This site asks a binder to satisfy several kinds of chemistry at once. Arginines and aspartates lie close together, so a charge that suits one neighbour may repel the next. Glycine-rich loops offer backbone for hydrogen bonding, while adjacent helices present leucine and aromatic side chains. The target is a pentapeptide repeat-containing protein from Actinomycetes, possibly just one domain of it, and the binder is a 72-residue minibinder. Every structure and outcome here is a computational prediction, and none comes from an experiment.

Target sequence: MIDLRSDCASCAGLCCVELPFTRSADFPLDKPAGKPCANLAGDFRCRIHDRLIDSGYRGCVTFDCFGAGQRVTREKLDVALFPLMRQLHELLWYLDEAGRYGHAADLREETEALAASPVIDAFAVDALRGRIGARLGEISERVRGPAREMRRDLAGARLRGQDLRKVSLRGRLLIGADLRGADLRGADLLGADLRGTDVRGADLRGALFLTPPQVAAARGDGETRLDLDRPGHWR

Starting binder sequence: VRLRVTVDVEYGSRLEVDAEDLRRRRSVEFTVPPGRRTLTLAVDYDDDGFSVYAYDENGFRLPGPVTFRRVR

Each mutant is made from, and compared with, the parent, meaning the best design so far. Mutations always refer to the binder.

Y53Q+G59D is made on the starting design. Y53, on strand 5, hydrogen-bonds to target D26 and packs against target R195, while loop residue G59 only grazes target L190 and G191. Predicted binding is stronger, and this mutant becomes the parent. D59 forms a salt bridge with target R170 and rests against G171 beside it. Q53 gives up the D26 bond but stays on R195, which now also hydrogen-bonds to binder S51. Placing a carboxylate beside an arginine plausibly helps, although the two mutations cannot be separated.

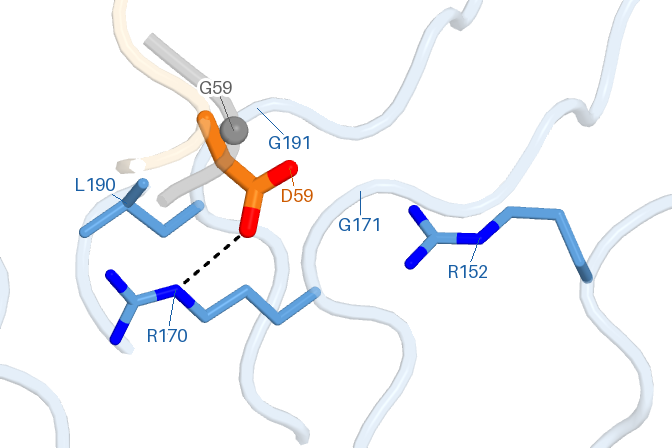
G59D near target R152, R170 and G171, with the old side chain in gray, the new one in orange and target residues in blue. Throughout, dashed lines are the polar contacts of just the one model drawn; the description keeps to bonds found in a majority of the models.

In R26K+P63S, the strand 3 arginine has only marginal contact with target L173, and the loop proline lies against target Q87. The mutant ranks lower. K26 finds no steady partner, while S63 hydrogen-bonds to Q87 and touches target R86. The backbone hydrogen bond from binder R61 to target R129 disappears, suggesting that the proline's rigidity helps position this loop.

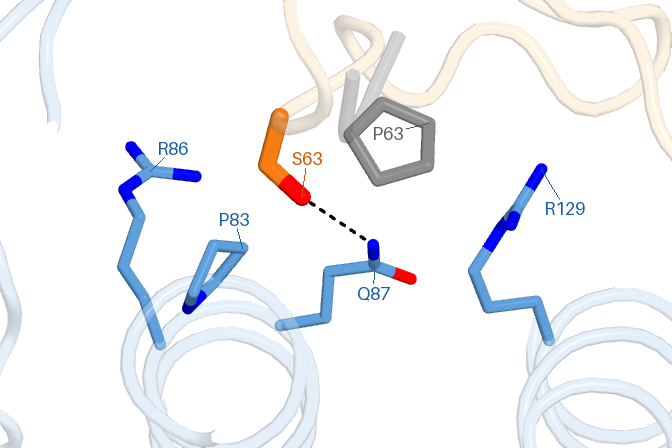
P63S with target P83, R86, Q87 and R129.

S27I+F50W enlarges two side chains. S27 on strand 3 just brushes target L173, and loop residue F50 leans on target S24 while pairing its backbone with target A25. Predicted affinity decreases. I27 packs against L173 and W50 keeps the backbone pairing, but the S24 contact and the binder's R61 bond to target R129 are gone. Those losses may outweigh the added nonpolar contact.

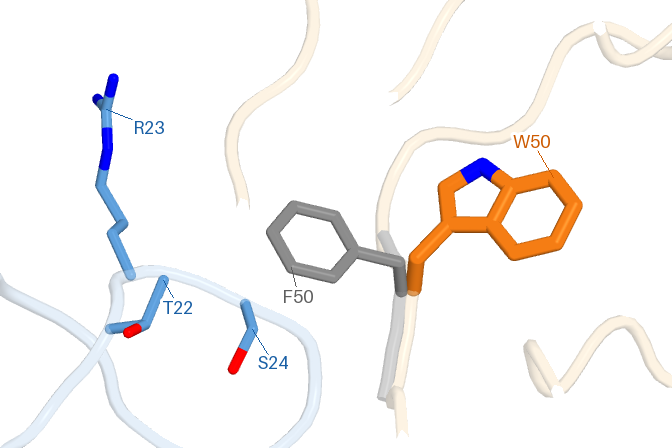
F50W beside target T22, R23 and S24.

F50Y+Y55Q alters the same phenylalanine, along with a strand 5 tyrosine that lies over target G191. This is a poorer predicted binder. Y50 holds the backbone bond to target A25 but leaves S24. Q55 hydrogen-bonds to target R152 and to the backbone of G171 and G191. These new bonds may not repay the lost aromatic packing, since polar groups must shed water to form them.

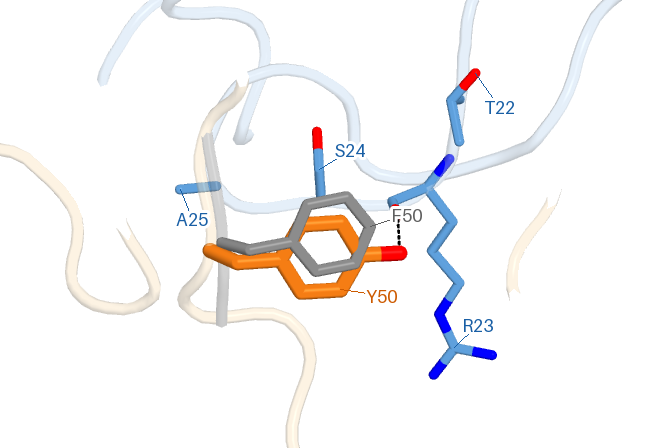
F50Y beside target T22, R23, S24 and A25.

D48S+Y55H again replaces the tyrosine over target G191. Loop residue D48 forms a salt bridge with target R23, touches S24 and pairs its backbone with A25. Predicted affinity falls. S48 retains only the backbone bond, H55 trades G191 for a hydrogen bond to target R152, and binder R61 releases target R129. Losing the salt bridge is one likely cost, and losing the tyrosine may be another.

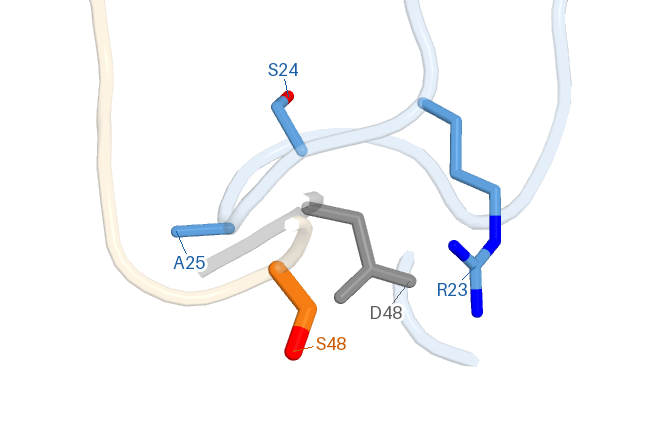
D48S with target R23, S24 and A25.

V52F+D59E changes a strand 5 valine that scarcely reaches target D26 and R195, and lengthens the aspartate paired with target R170. Binding is predicted to be weaker. F52 gains no real contact, and E59 bridges to target R152 in place of R170. Binder R61 again loses its bond to target R129. The shorter aspartate may fit this loop better, so keeping the charge is perhaps not enough.

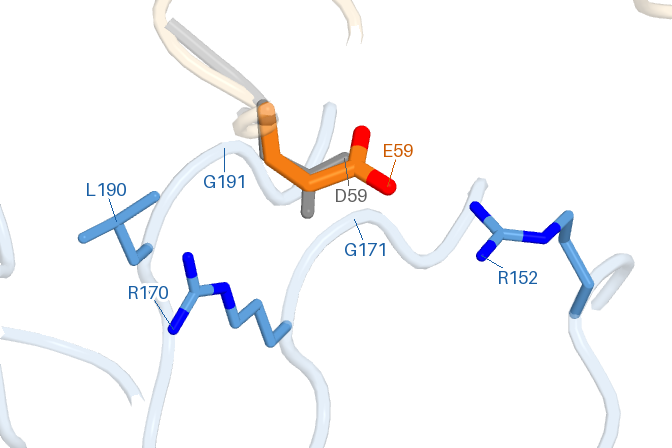
D59E among target R152, R170, G171, L190 and G191.

F60I+F68L swaps two aromatic rings for aliphatic side chains. Loop residue F60 sits in a pocket lined by target L91, Y94, R129, I132, G133, L136 and L190, and F68 on strand 6 rests on target T22. The mutant ranks far lower. No reliable binding mode emerges, so new contacts cannot be read. Given how enclosed F60 is, an underfilled pocket is the likelier cause, though F68L may contribute.

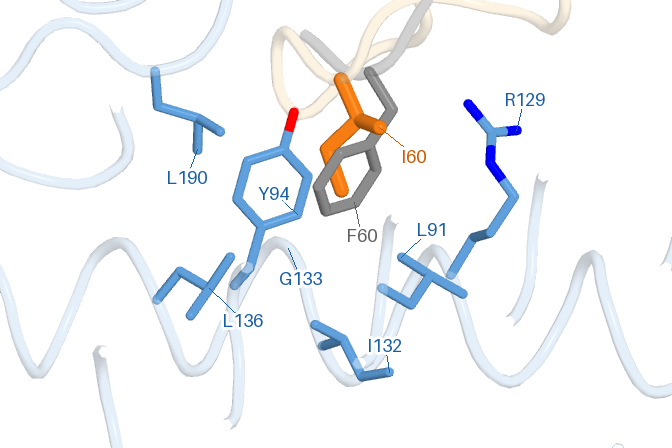
F60I with target L91, Y94, R129, I132, G133, L136 and L190.

E16R+R25P acts on a strand 2 glutamate and a loop arginine, neither of which has a lasting target contact in the parent. Predicted affinity rises, and both mutations are carried forward. R16 hydrogen-bonds to the backbone of target G171 and G191, and P25 packs against target A155 and I175. Binder Y11 also gains contact with target F123. Arginine is well suited to reaching exposed carbonyls, and proline offers a compact nonpolar surface, so either could account for the gain.

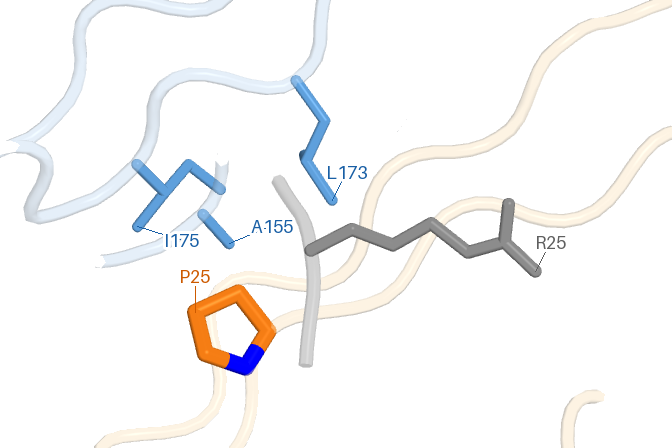
R25P near target A155, L173 and I175, with the old binder laid onto the new pose.

Q53A+D56S trims the glutamine lying against target R195 and removes a loop aspartate's salt bridge to target R129. Predicted binding is much weaker. The model cannot place this binder with confidence. Each mutation takes a partner from a target arginine, which suggests that at least one of these pairings helps anchor the complex.

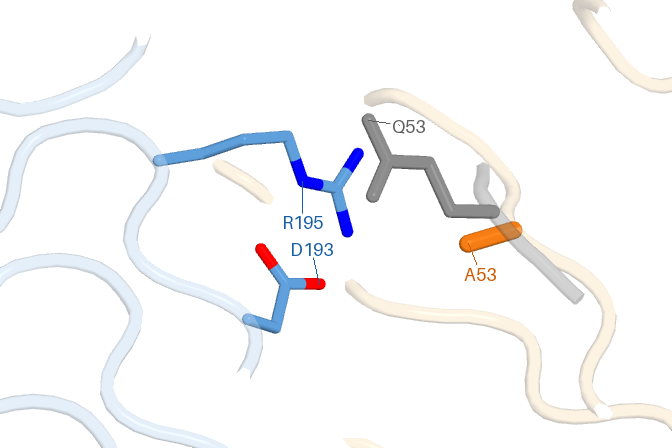
Q53A beside target D193 and R195.

R16L+D59N removes two charges: the arginine bonded to the backbone of target G171 and G191, and the aspartate bridging target R170. The result is a far poorer predicted binder. L16 settles on target L173, N59 touches only target G171, and binder Y11 leaves target F123. Leucine's side chain cannot donate hydrogen bonds and asparagine cannot form a salt bridge, so both probably weaken the hold on these loops.

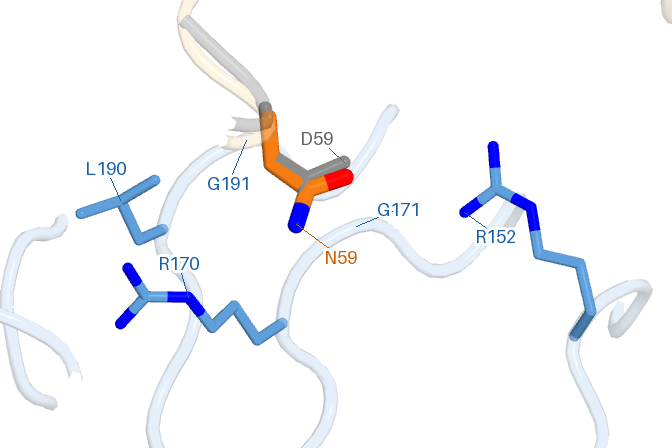
D59N among target R152, R170, G171, L190 and G191.

In E10R+S51H, the loop glutamate touches target A122, and the strand 5 serine hydrogen-bonds to target D26 and R195. Predicted affinity drops sharply. R10 lies against target F123 and D126, while H51 still bonds to both of the serine's partners. However, binder Y11 loses F123 and binder R16 loses its bond to target G171. The larger side chains may be nudging the binder out of its fit.

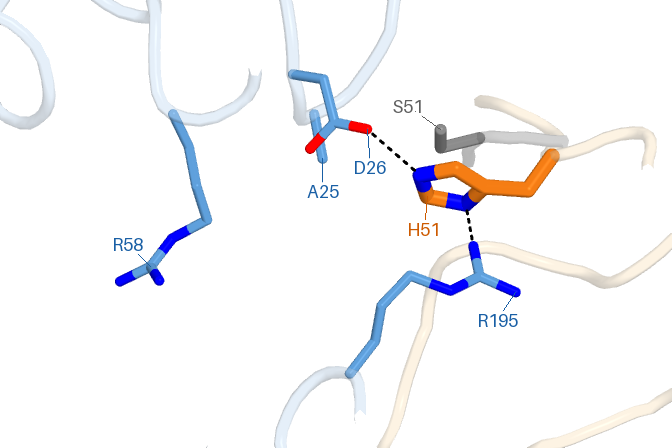
S51H with target A25, D26, R58 and R195.

Y11S+F50W shrinks one loop residue and enlarges another. Y11 packs on target F123 and D126 and bonds to the F123 backbone, while F50 pairs its backbone with target A25. Predicted affinity increases, making this the new parent. S11 hydrogen-bonds to D126, binder E10 moves against D126 too, and W50 keeps the backbone bond. Binder E20 loses a salt bridge to target R195 but also escapes target D26's like charge. F50W earlier appeared in a lower-ranking mutant, so Y11S may drive the gain, though partner mutation and parent both differ.

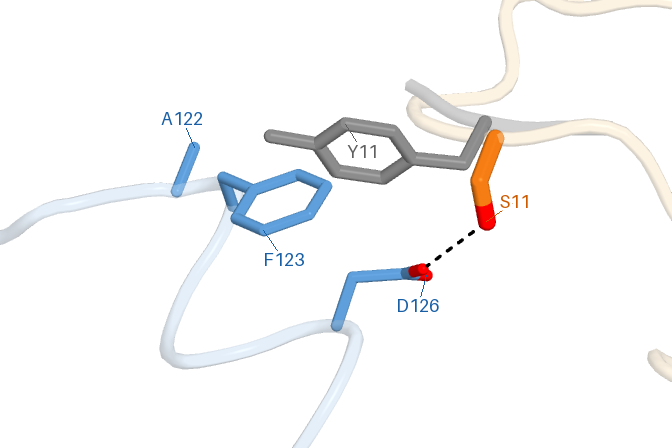
Y11S beside target A122, F123 and D126.

E20I+S27I puts isoleucine at two strand positions. E20 forms a salt bridge with target R58 and packs against target I175 and R195, and S27 now rests on target L173. This mutant ranks far below the parent. Both isoleucines keep the packing, but the R58 bridge is lost and binder D18 comes off L173. Nonpolar contact seems an inadequate substitute for the charge at position 20, although I27 may share the blame.

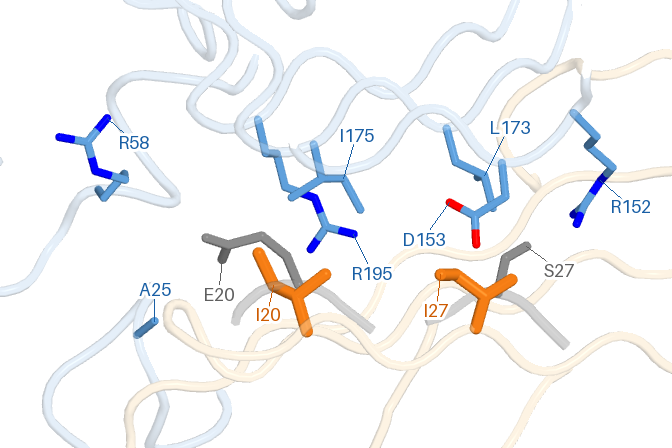
E20I and S27I with target A25, R58, R152, L173, I175 and R195.

V9H+G64P changes two loop residues that make no consistent contact with the target. Predicted binding weakens greatly. H9 remains without a partner and P64 touches target L19, but binder E10 and S11 lose their contacts around target A122 and D126. The effect is probably indirect: histidine may reshape the loop carrying those residues, or proline may forbid a conformation that glycine allows.

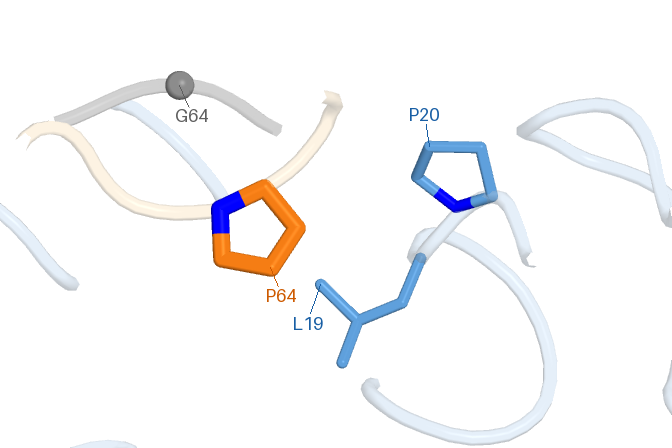
G64P near target L19 and P20, with the old binder laid onto the new pose.

D18P+L22A replaces a strand 2 aspartate that packs on target L173 and D193, despite the latter's like charge, and bonds through its backbone to target R195. Loop residue L22 only skims the target around I175 and G196. Predicted affinity falls steeply. The binder shifts, neither new residue holds the target, and binder E10 and S11 lose their contacts. Proline lacks an amide hydrogen and fits poorly within strands, which could explain the displacement.

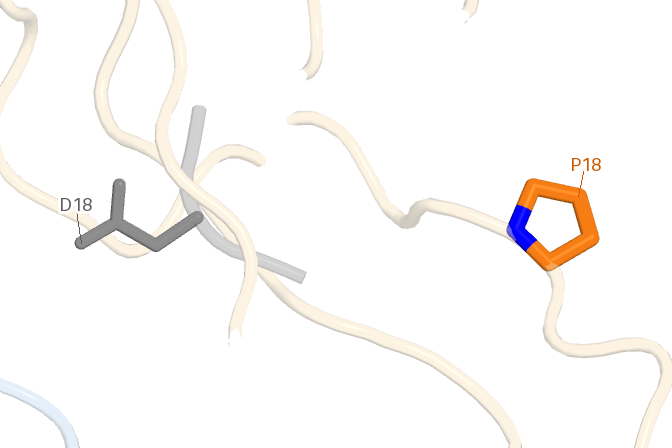
D18P, with the old binder laid onto the new pose and no target residue close enough to be drawn.

S13A+S27I combines a change at a strand 2 serine that has no stable target contact with one at the serine on target L173. The mutant is a much poorer predicted binder. A13 gains no partner. I27 reaches target I175 as well as L173, but binder D18 leaves L173 and binder R16 loses its packing on target G171 and its bond to G191. The branched side chain may disturb its neighbours, though S27I is never tested alone.

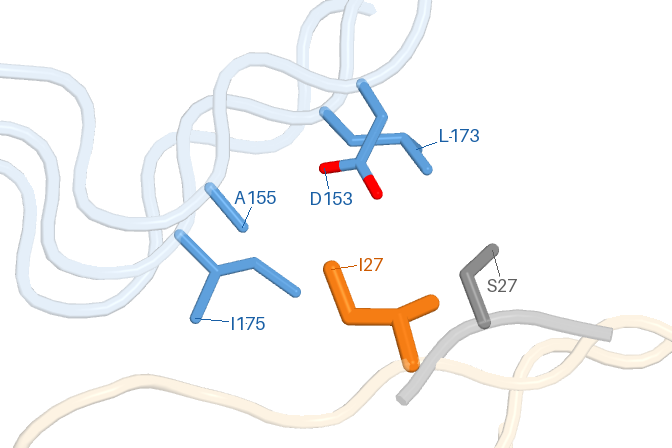
S27I near target D153, A155, L173 and I175, with the old binder laid onto the new pose.

E20M+P25S replaces the glutamate bridging target R58 and the proline resting on target A155 and I175. Predicted affinity decreases markedly. M20 still packs against target I175 and R195 but cannot form the bridge, and S25 touches target G176 instead of the proline's partners. As with isoleucine, a neutral residue at position 20 appears insufficient, and losing the proline may add to the cost.

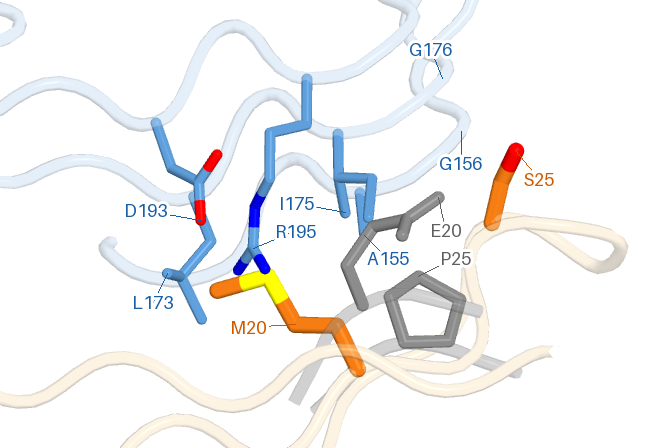
E20M and P25S with target A155, G156, L173, I175, G176, D193 and R195.

E20D+L62E shortens the acid paired with target R58 and puts a charge on a loop leucine that hardly reaches target R129. It ranks far lower. D20 bridges to target R195 instead and sits near the like charge of D193. E62 forms a salt bridge with target R86, while binder E10 and S11 lose their contacts. Glutamate's reach to R58 may matter more than charge alone, though L62E could also be responsible.

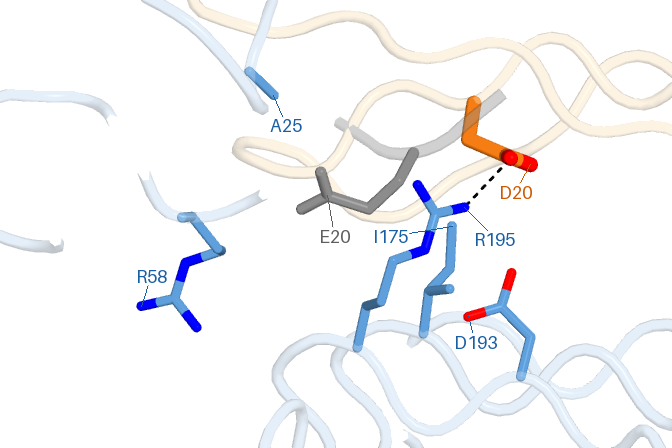
E20D among target A25, R58, I175, D193 and R195.

The best design overall is Y11S+E16R+R25P+F50W+Y53Q+G59D. Its predicted binding is far stronger than that of the starting design, and its interface is modelled with confidence.

Final binder sequence: VRLRVTVDVESGSRLRVDAEDLRRPRSVEFTVPPGRRTLTLAVDYDDDGWSVQAYDENDFRLPGPVTFRRVR

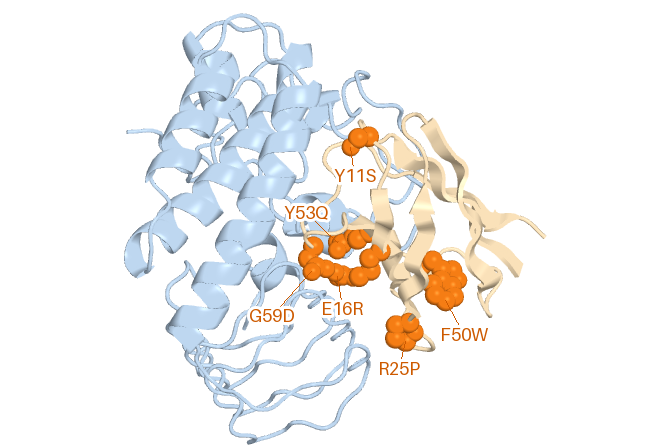
The whole final complex, with the target in pale blue, the binder in pale orange and side chains that differ from the start as orange spheres.

The predictions favor an aromatic anchor surrounded by well-placed polar groups, although paired mutations leave each residue's share uncertain. Binder F60 fills the pocket around target L91, Y94 and L136. Acids meet target arginines: E20 with R58, D48 with R23, D56 with R129 and D59 with R170. Length appears to matter, with glutamate preferred at 20 and aspartate at 59. Binder R16 supplies hydrogen bonds to the backbone of target G171 and G191, with binder Y55 lying over the latter. Binder S51 and Q53 hold target R195, and binder positions 48 and 50 pair their backbones with target A25. At the edges, the models favor a compact proline at 25 against target A155 and I175, and a small hydroxyl at 11 for target D126.

The changes to avoid, on these predictions, are neutralizing or resizing the paired acids, shrinking the F60 ring, adding bulk at 27 or 51, and placing proline in strand 2. New contacts offer little assurance in themselves, because many mutants gain them and still rank lower, often while losing established ones elsewhere.